# Reshaping a helical minibinder against a TipAS domain

The target is a bacterial TipAS antibiotic-recognition domain-containing protein.

Target sequence: MNDQTQEMREYIKFWTKFSQKAEEILHEYNNLSDENKKKASTEAQQIFMAQGIAGVMEFTRNMALKNI

Starting minibinder: SEEEEEEESLEEFRRLAKIQLRAIIGFISKWIRIVEILEEESEDDPEARRRLRRIRRILISLRQESIEYLKAVEEAAEEEQ

Predicted complex (target, then binder):
């Protein structure tokens, strides 16, 4: 097993674990009531949080698929 | 040669990984601050505070793992110079 194969395997393992944790975050965030989400200091923070989680999940999924 | 292609591929892989990890670490740091604000503003809602604390703990763990992985990638690149 060469060094490139080992590093690629570790890369896939890291981002797979990352994606699983990101899905846990999205789950908890989506289970917050709309009232709790509005407690953020600005609407932009609410949008940033939701879009950021989705973006990370999309990025991580695409990287995992490319390397499988 | 096959060895030269592997070296170039590995070097490019490490370069992209470092860029990705630095971006993600910064992004997670911003998320942690937002979640802390929400947690402080949800003092009267124990369920919301519980969910927000779990989100914050996961974000902190992700940030730490990303920092450790970034360090490992940086050390591997230095050893091959």
């Amino acid at each position: 097993m060469n060094d490139q194969t080992q590093e690629m395997r570790e890369y896939i393992k890291f981002w797979t674990k990352f994606s699983q944790k990101a899905e846990e975050i999205l789950h908890e965030y989506n289970n917050l009531s709309d009232e709790n989400k509005k407690k953020a200091s600005t609407e932009a923070q609410q949008i940033f949080m939701a879009q950021g989680i989705a973006g990370v999940m999309e990025f991580t999924r695409n990287m995992a698929l490319k390397n499988i | 040669s096959e060895e030269e292609e592997e070296e170039e591929s590995l070097e490019e892989f490490r370069r992209l990984a470092k860029i990705q990890l630095r971006a993600i670490i910064g992004f997670i740091s911003k998320w942690i601050r937002i979640v802390e604000i929400l947690e402080e503003e949800s003092e009267d809602d124990p369920e919301a505070r519980r969910r927000l604390r779990r989100i914050r703990r996961i974000l902190i763990s992700l940030r730490q793992e990303s920092i450790e992985y970034l360090k490992a990638v940086e050390e591997a690149a230095e050893e091959e110079q």

Two binder helices lie against a largely helical site. Target Y11, F14, W15 and F18 form an aromatic strip that continues into I25 and L32, flanked by charged E7, K17, K21, E24 and E28. The binder's first helix also reaches a hydrophobic patch around target F48.

All structures and effects here come from computation, with nothing measured experimentally. Each design is built on and compared with the reference, the best design so far, initially the starting sequence.

## 1. F27I/I37L/R51K

On the first helix, F27 rests against target F48, G52 and V56, while I37 has no lasting contact. On the second, R51 forms a salt bridge with target E28 and leans on N31 and L32. Predicted binding is much weaker. I27 only grazes target F48, and K51 trades the bridge for a hydrogen bond to the target's N31 backbone. Either loss could be responsible.

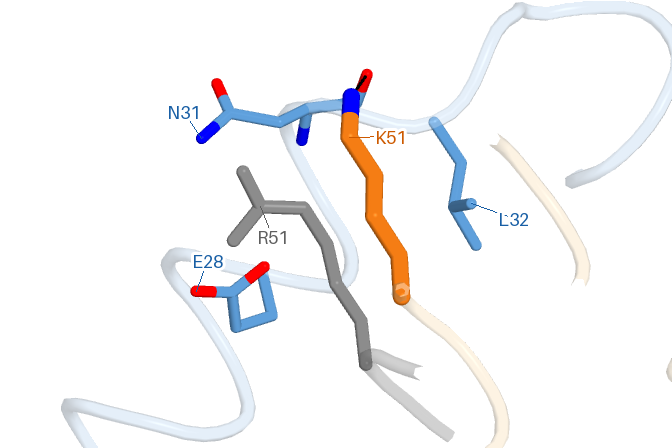
R51K beside target E28, N31 and L32, with the old side chain gray, the new one orange and target residues blue. The close-ups each come from a single predicted structure, whose polar contacts are dashed; the description keeps to bonds found in a majority of the models.

## 2. Y69F/A76F

Late in the second helix, Y69 touches target F14 and A76 skims E7. The pair is predicted to be harmless, without displacing the reference. F69 meets target E10, Y11 and F14, and F76 reaches E7 and E10. The hydroxyl seems dispensable, and the added packing brings no evident benefit.

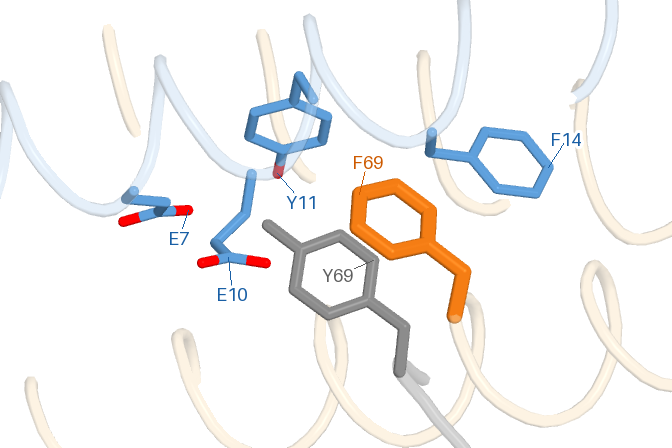
Y69F among target E7, E10, Y11 and F14.

## 3. Q20L/F27G

Binder Q20 hydrogen-bonds to target Y11 and touches F59; binder F27 covers the F48 patch. This design is expected to be a weaker binder. L20 contacts target T60 instead, and G27 holds nothing. Glycine removes the ring and may loosen the helix, though the mutations cannot be separated.

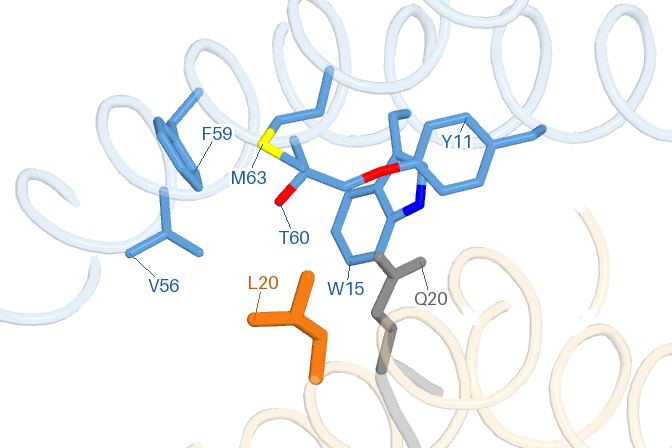
Q20L near target Y11, F59 and T60.

## 4. A17L/W31Y/E65D

Binder A17 touches target Y11, W31 spans target F48, M49, G52 and I53, and E65 pairs with target K17. Predicted binding is essentially unchanged, so the reference stays. L17 keeps its partner, Y31 retains only target M49, and D65 bridges both K17 and K21. Gains and losses may cancel.

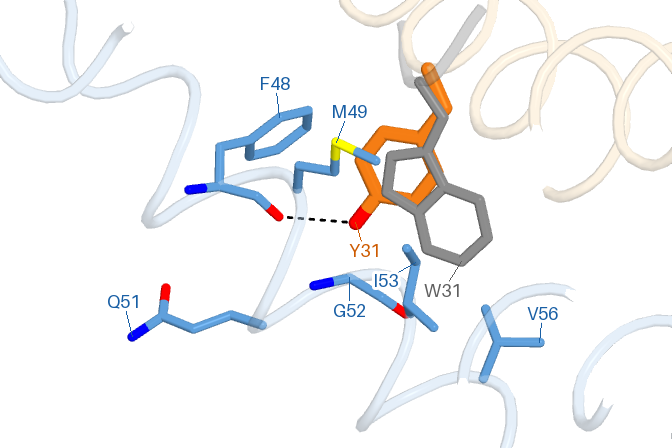
W31Y against target F48, M49, G52 and I53.

## 5. L21Y/I37W

Binder L21 nestles against target F14 and W15, whereas I37 has no regular partner. The mutations are predicted to be harmful. Y21 adds target Y11 and W37 brushes target K39, but binder I28 loses target F18. A bulkier residue at 21 may disturb neighbouring packing along the strip.

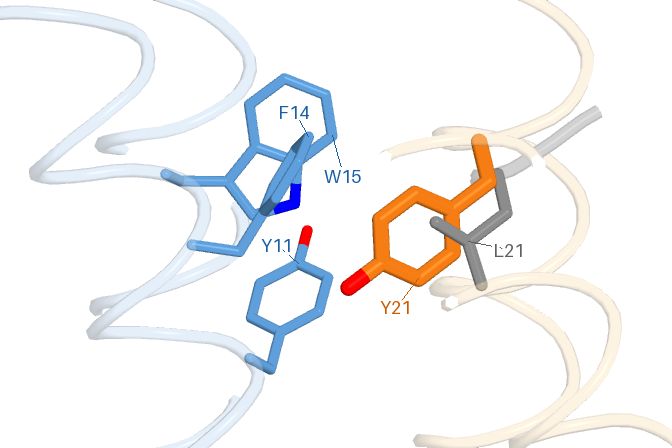
L21Y beside target Y11, F14 and W15.

## 6. F27H/K30H/Y69I

Binder F27 and K30 both contact target F48, and Y69 lies on target F14. The design is expected to bind about as well as the reference, which is retained. Both histidines keep target F48, while I69 touches target Y11 and F14. A flat ring may suffice at 27, and 69 apparently need not be aromatic.

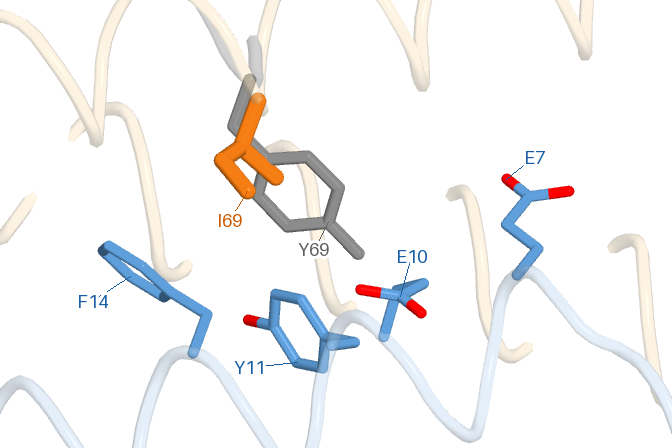
Y69I near target Y11 and F14.

## 7. Q20I/R51K/I55Y

Binder Q20 bonds to target Y11, R51 pairs with target E28, and I55 sits among target I25, E28 and Y29. Predicted binding is far weaker, and the binder cannot be placed reliably, leaving no contacts to interpret. Crowding by tyrosine and loss of the arginine are both plausible causes.

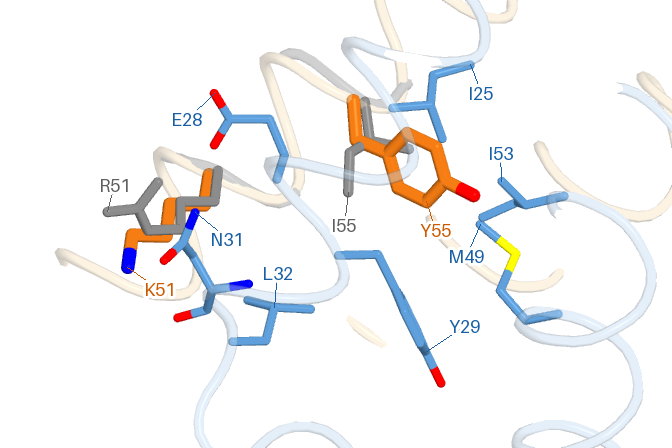
I55Y and R51K, laid onto the reference pose, near target I25, E28, Y29 and L32.

## 8. D45S/R51L

D45, in the binder's connecting loop, hydrogen-bonds to target N36, while nearby R51 bridges to target E28. A much weaker binder is expected, and its position is uncertain. Leucine cannot form a salt bridge and serine has less reach than aspartate, so this end may lose its polar anchors.

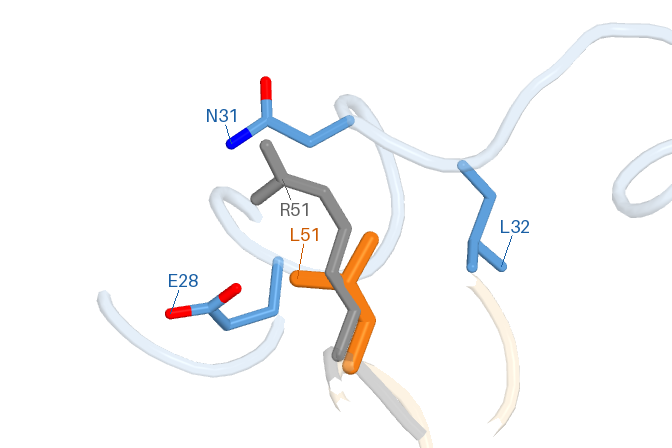
R51L beside target E28, N31 and L32.

## 9. Q20N/A48S

Binder Q20 contacts target Y11 and F59; A48, early in the second helix, grazes target L32 and N36. Predicted binding is weaker. S48 gains a hydrogen bond to target N36, but the shorter N20 only skims target V56 and T60. Binder E65 also loses its salt bridge, suggesting a wider shift that one new bond cannot repay.

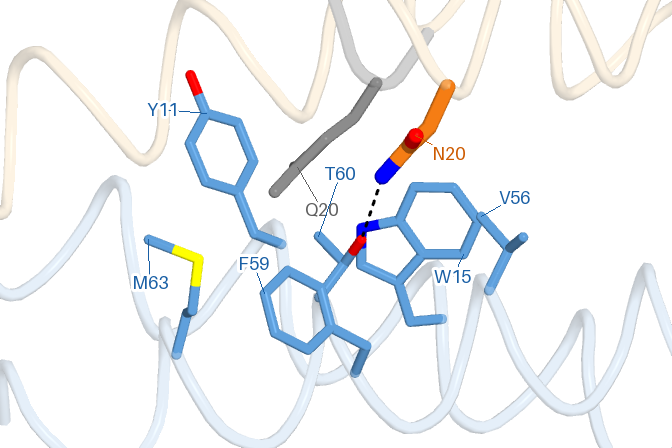
Q20N near target Y11, V56, F59 and T60.

## 10. L38F/S61F/Y69H

Binder L38 touches target A40, S61 has no persistent contact, and Y69 meets target F14. The combination is predicted to be neutral and is not kept. F38 adds target Q46, F61 lies along target K17 and K21, and H69 contacts target Y11 and F14. These positions seem to accommodate rings without much reward.

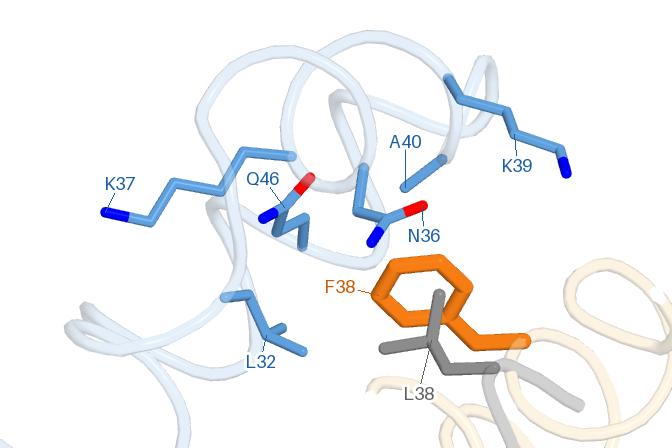
L38F near target K39, A40 and Q46.

## 11. L21E/F27V/E65R

Binder L21 contacts target F14 and W15, F27 covers the target's F48 patch, and E65 pairs with target K17. The mutations are predicted to be very harmful, and no dependable arrangement emerges. Each is suspect: glutamate puts charge against aromatic rings, valine shortens a packing residue, and arginine faces a lysine.

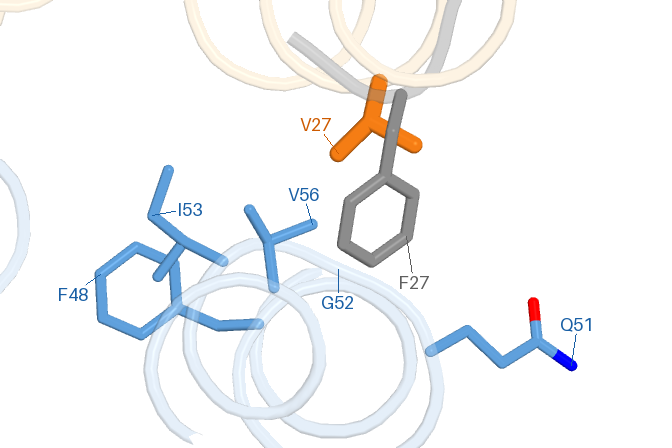
F27V beside target F48, G52 and V56.

## 12. L52F/E80A

On the second helix, L52 rests on target L32, while E80 makes no sustained contact. Predicted binding is stronger, and this becomes the reference. F52 still contacts target L32, A80 remains uninvolved, and binder I58 gains target E24, although packing on target F48 and Y29 is reduced. Phenylalanine may cover the target leucine better, but removing a negative charge could also contribute.

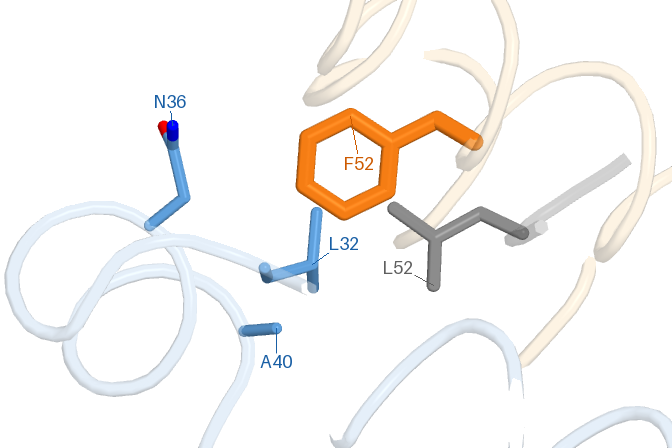
L52F near target L32, N36 and A40.

## 13. I28W/A48N/Y69L

In the new reference, I28 touches target F18, A48 sits near target N36, and Y69 contacts target Y11 and F14, hydrogen-bonding to the Y11 backbone. This design is expected to be a far weaker binder, with no trustworthy placement. Since position 69 has tolerated other residues, suspicion falls more on an oversized tryptophan at 28 or the asparagine at 48.

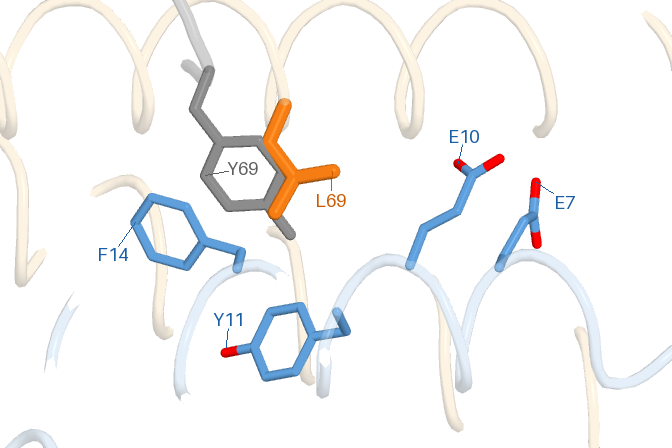
Y69L among target E10, Y11 and F14.

## 14. A17L/L62M/E65D

Binder A17 touches target Y11, L62 lies against target F18 and K21, and E65 now bridges target K17 and K21. The mutations are predicted to be helpful and are carried into the reference. L17 and D65 keep the same partners, while M62 additionally reaches target A22. Flexible methionine may fit this space better. A17L/E65D also appeared in the neutral design 4, which points toward L62M, but the different background prevents firm attribution.

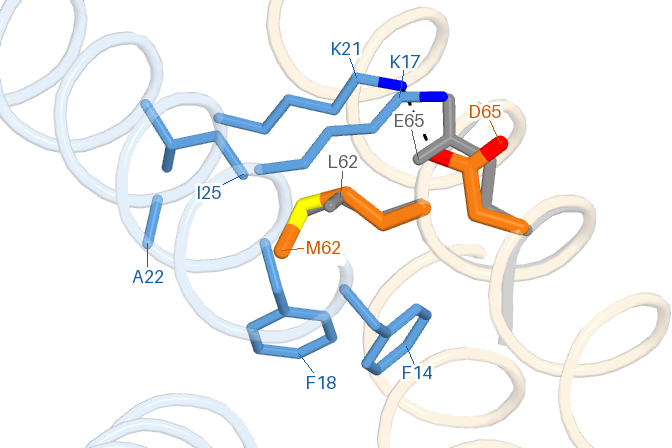
L62M and E65D beside target K17, F18, K21 and A22.

## 15. Q20D/R51P/S66V

Binder Q20 now only brushes target Y11, R51 still pairs with target E28, and S66 touches target F14. Predicted binding is weaker. V66 adds target F18, but D20 has no stable partner and P51 keeps only target L32. The links from binder D45 to target N36 and from binder R54 to target E24 also disappear, consistent with proline disturbing this end of the helix.

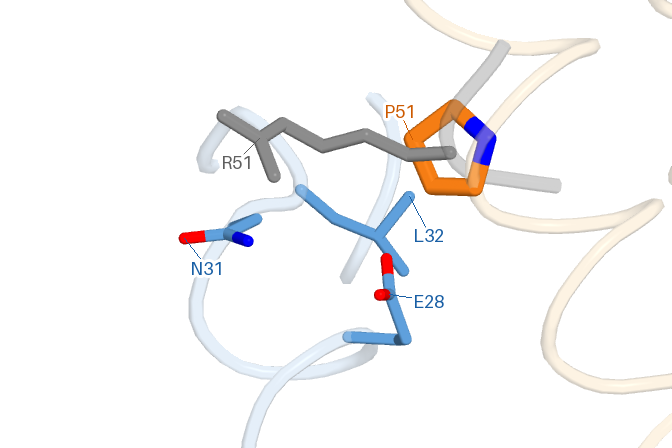
R51P near target E28, N31 and L32.

## 16. S9R/W31L

Binder S9 grazes target Q4, and W31 now rests on target A44. Little change in binding is predicted, and the reference stands. R9 scarcely reaches target I68, while L31 settles against target Q46 and F48. Position 31 seems able to find alternative hydrophobic packing.

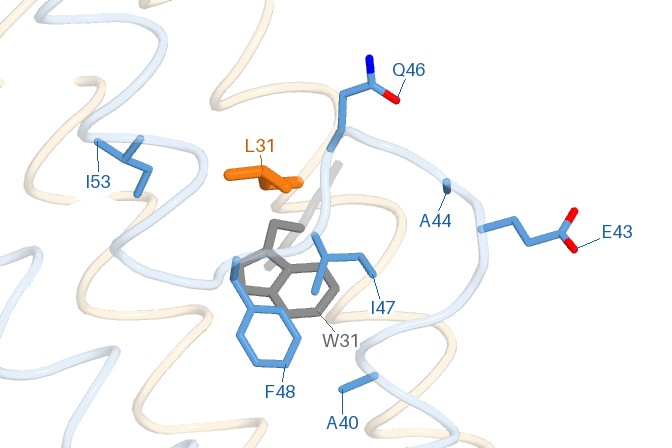
W31L among target A44, Q46 and F48.

## The resulting binder

The best is design 14, carrying A17L/L52F/L62M/E65D/E80A, with predicted binding much stronger than at the start.

Final sequence: SEEEEEEESLEEFRRLLKIQLRAIIGFISKWIRIVEILEEESEDDPEARRRFRRIRRILISMRQDSIEYLKAVEEAAEEAQ

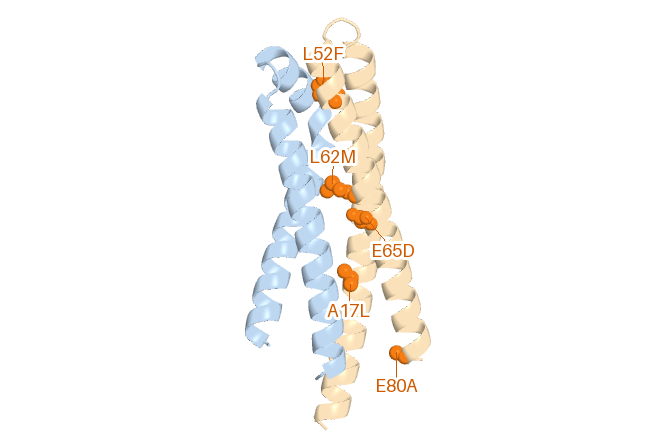
The final complex, with the target pale blue, the binder pale orange and side chains that differ from the start as orange spheres.

## What this target wants

The predictions favor a continuous hydrophobic face. Binder F13, L17, L21, I24 and I28 cover the target's aromatic strip, M62 reaches target F18 and A22, binder I55, I58 and L59 surround target I25, and F52 meets target L32.

They also favor complementary polar edges: binder R14 opposite target E7, R51 and R54 at the target's E24 and E28 patch, an acid at 65 facing target K17 and K21, and D45 bonding to target N36. Arginine at 51, glutamine at 20 and a ring at 27 look worth keeping. Every design lacking one has weaker predicted binding, although always alongside other mutations, and the contacts do not fully explain the preference for Q20.

Binder positions 31, 38, 61 and 69 appear more permissive, but extra contacts alone do not ensure a gain. The predictions discourage combinations that put charge or bulk at 21, large rings at 28 or 55, positive charge at 65, or glycine or proline within the contacting helices.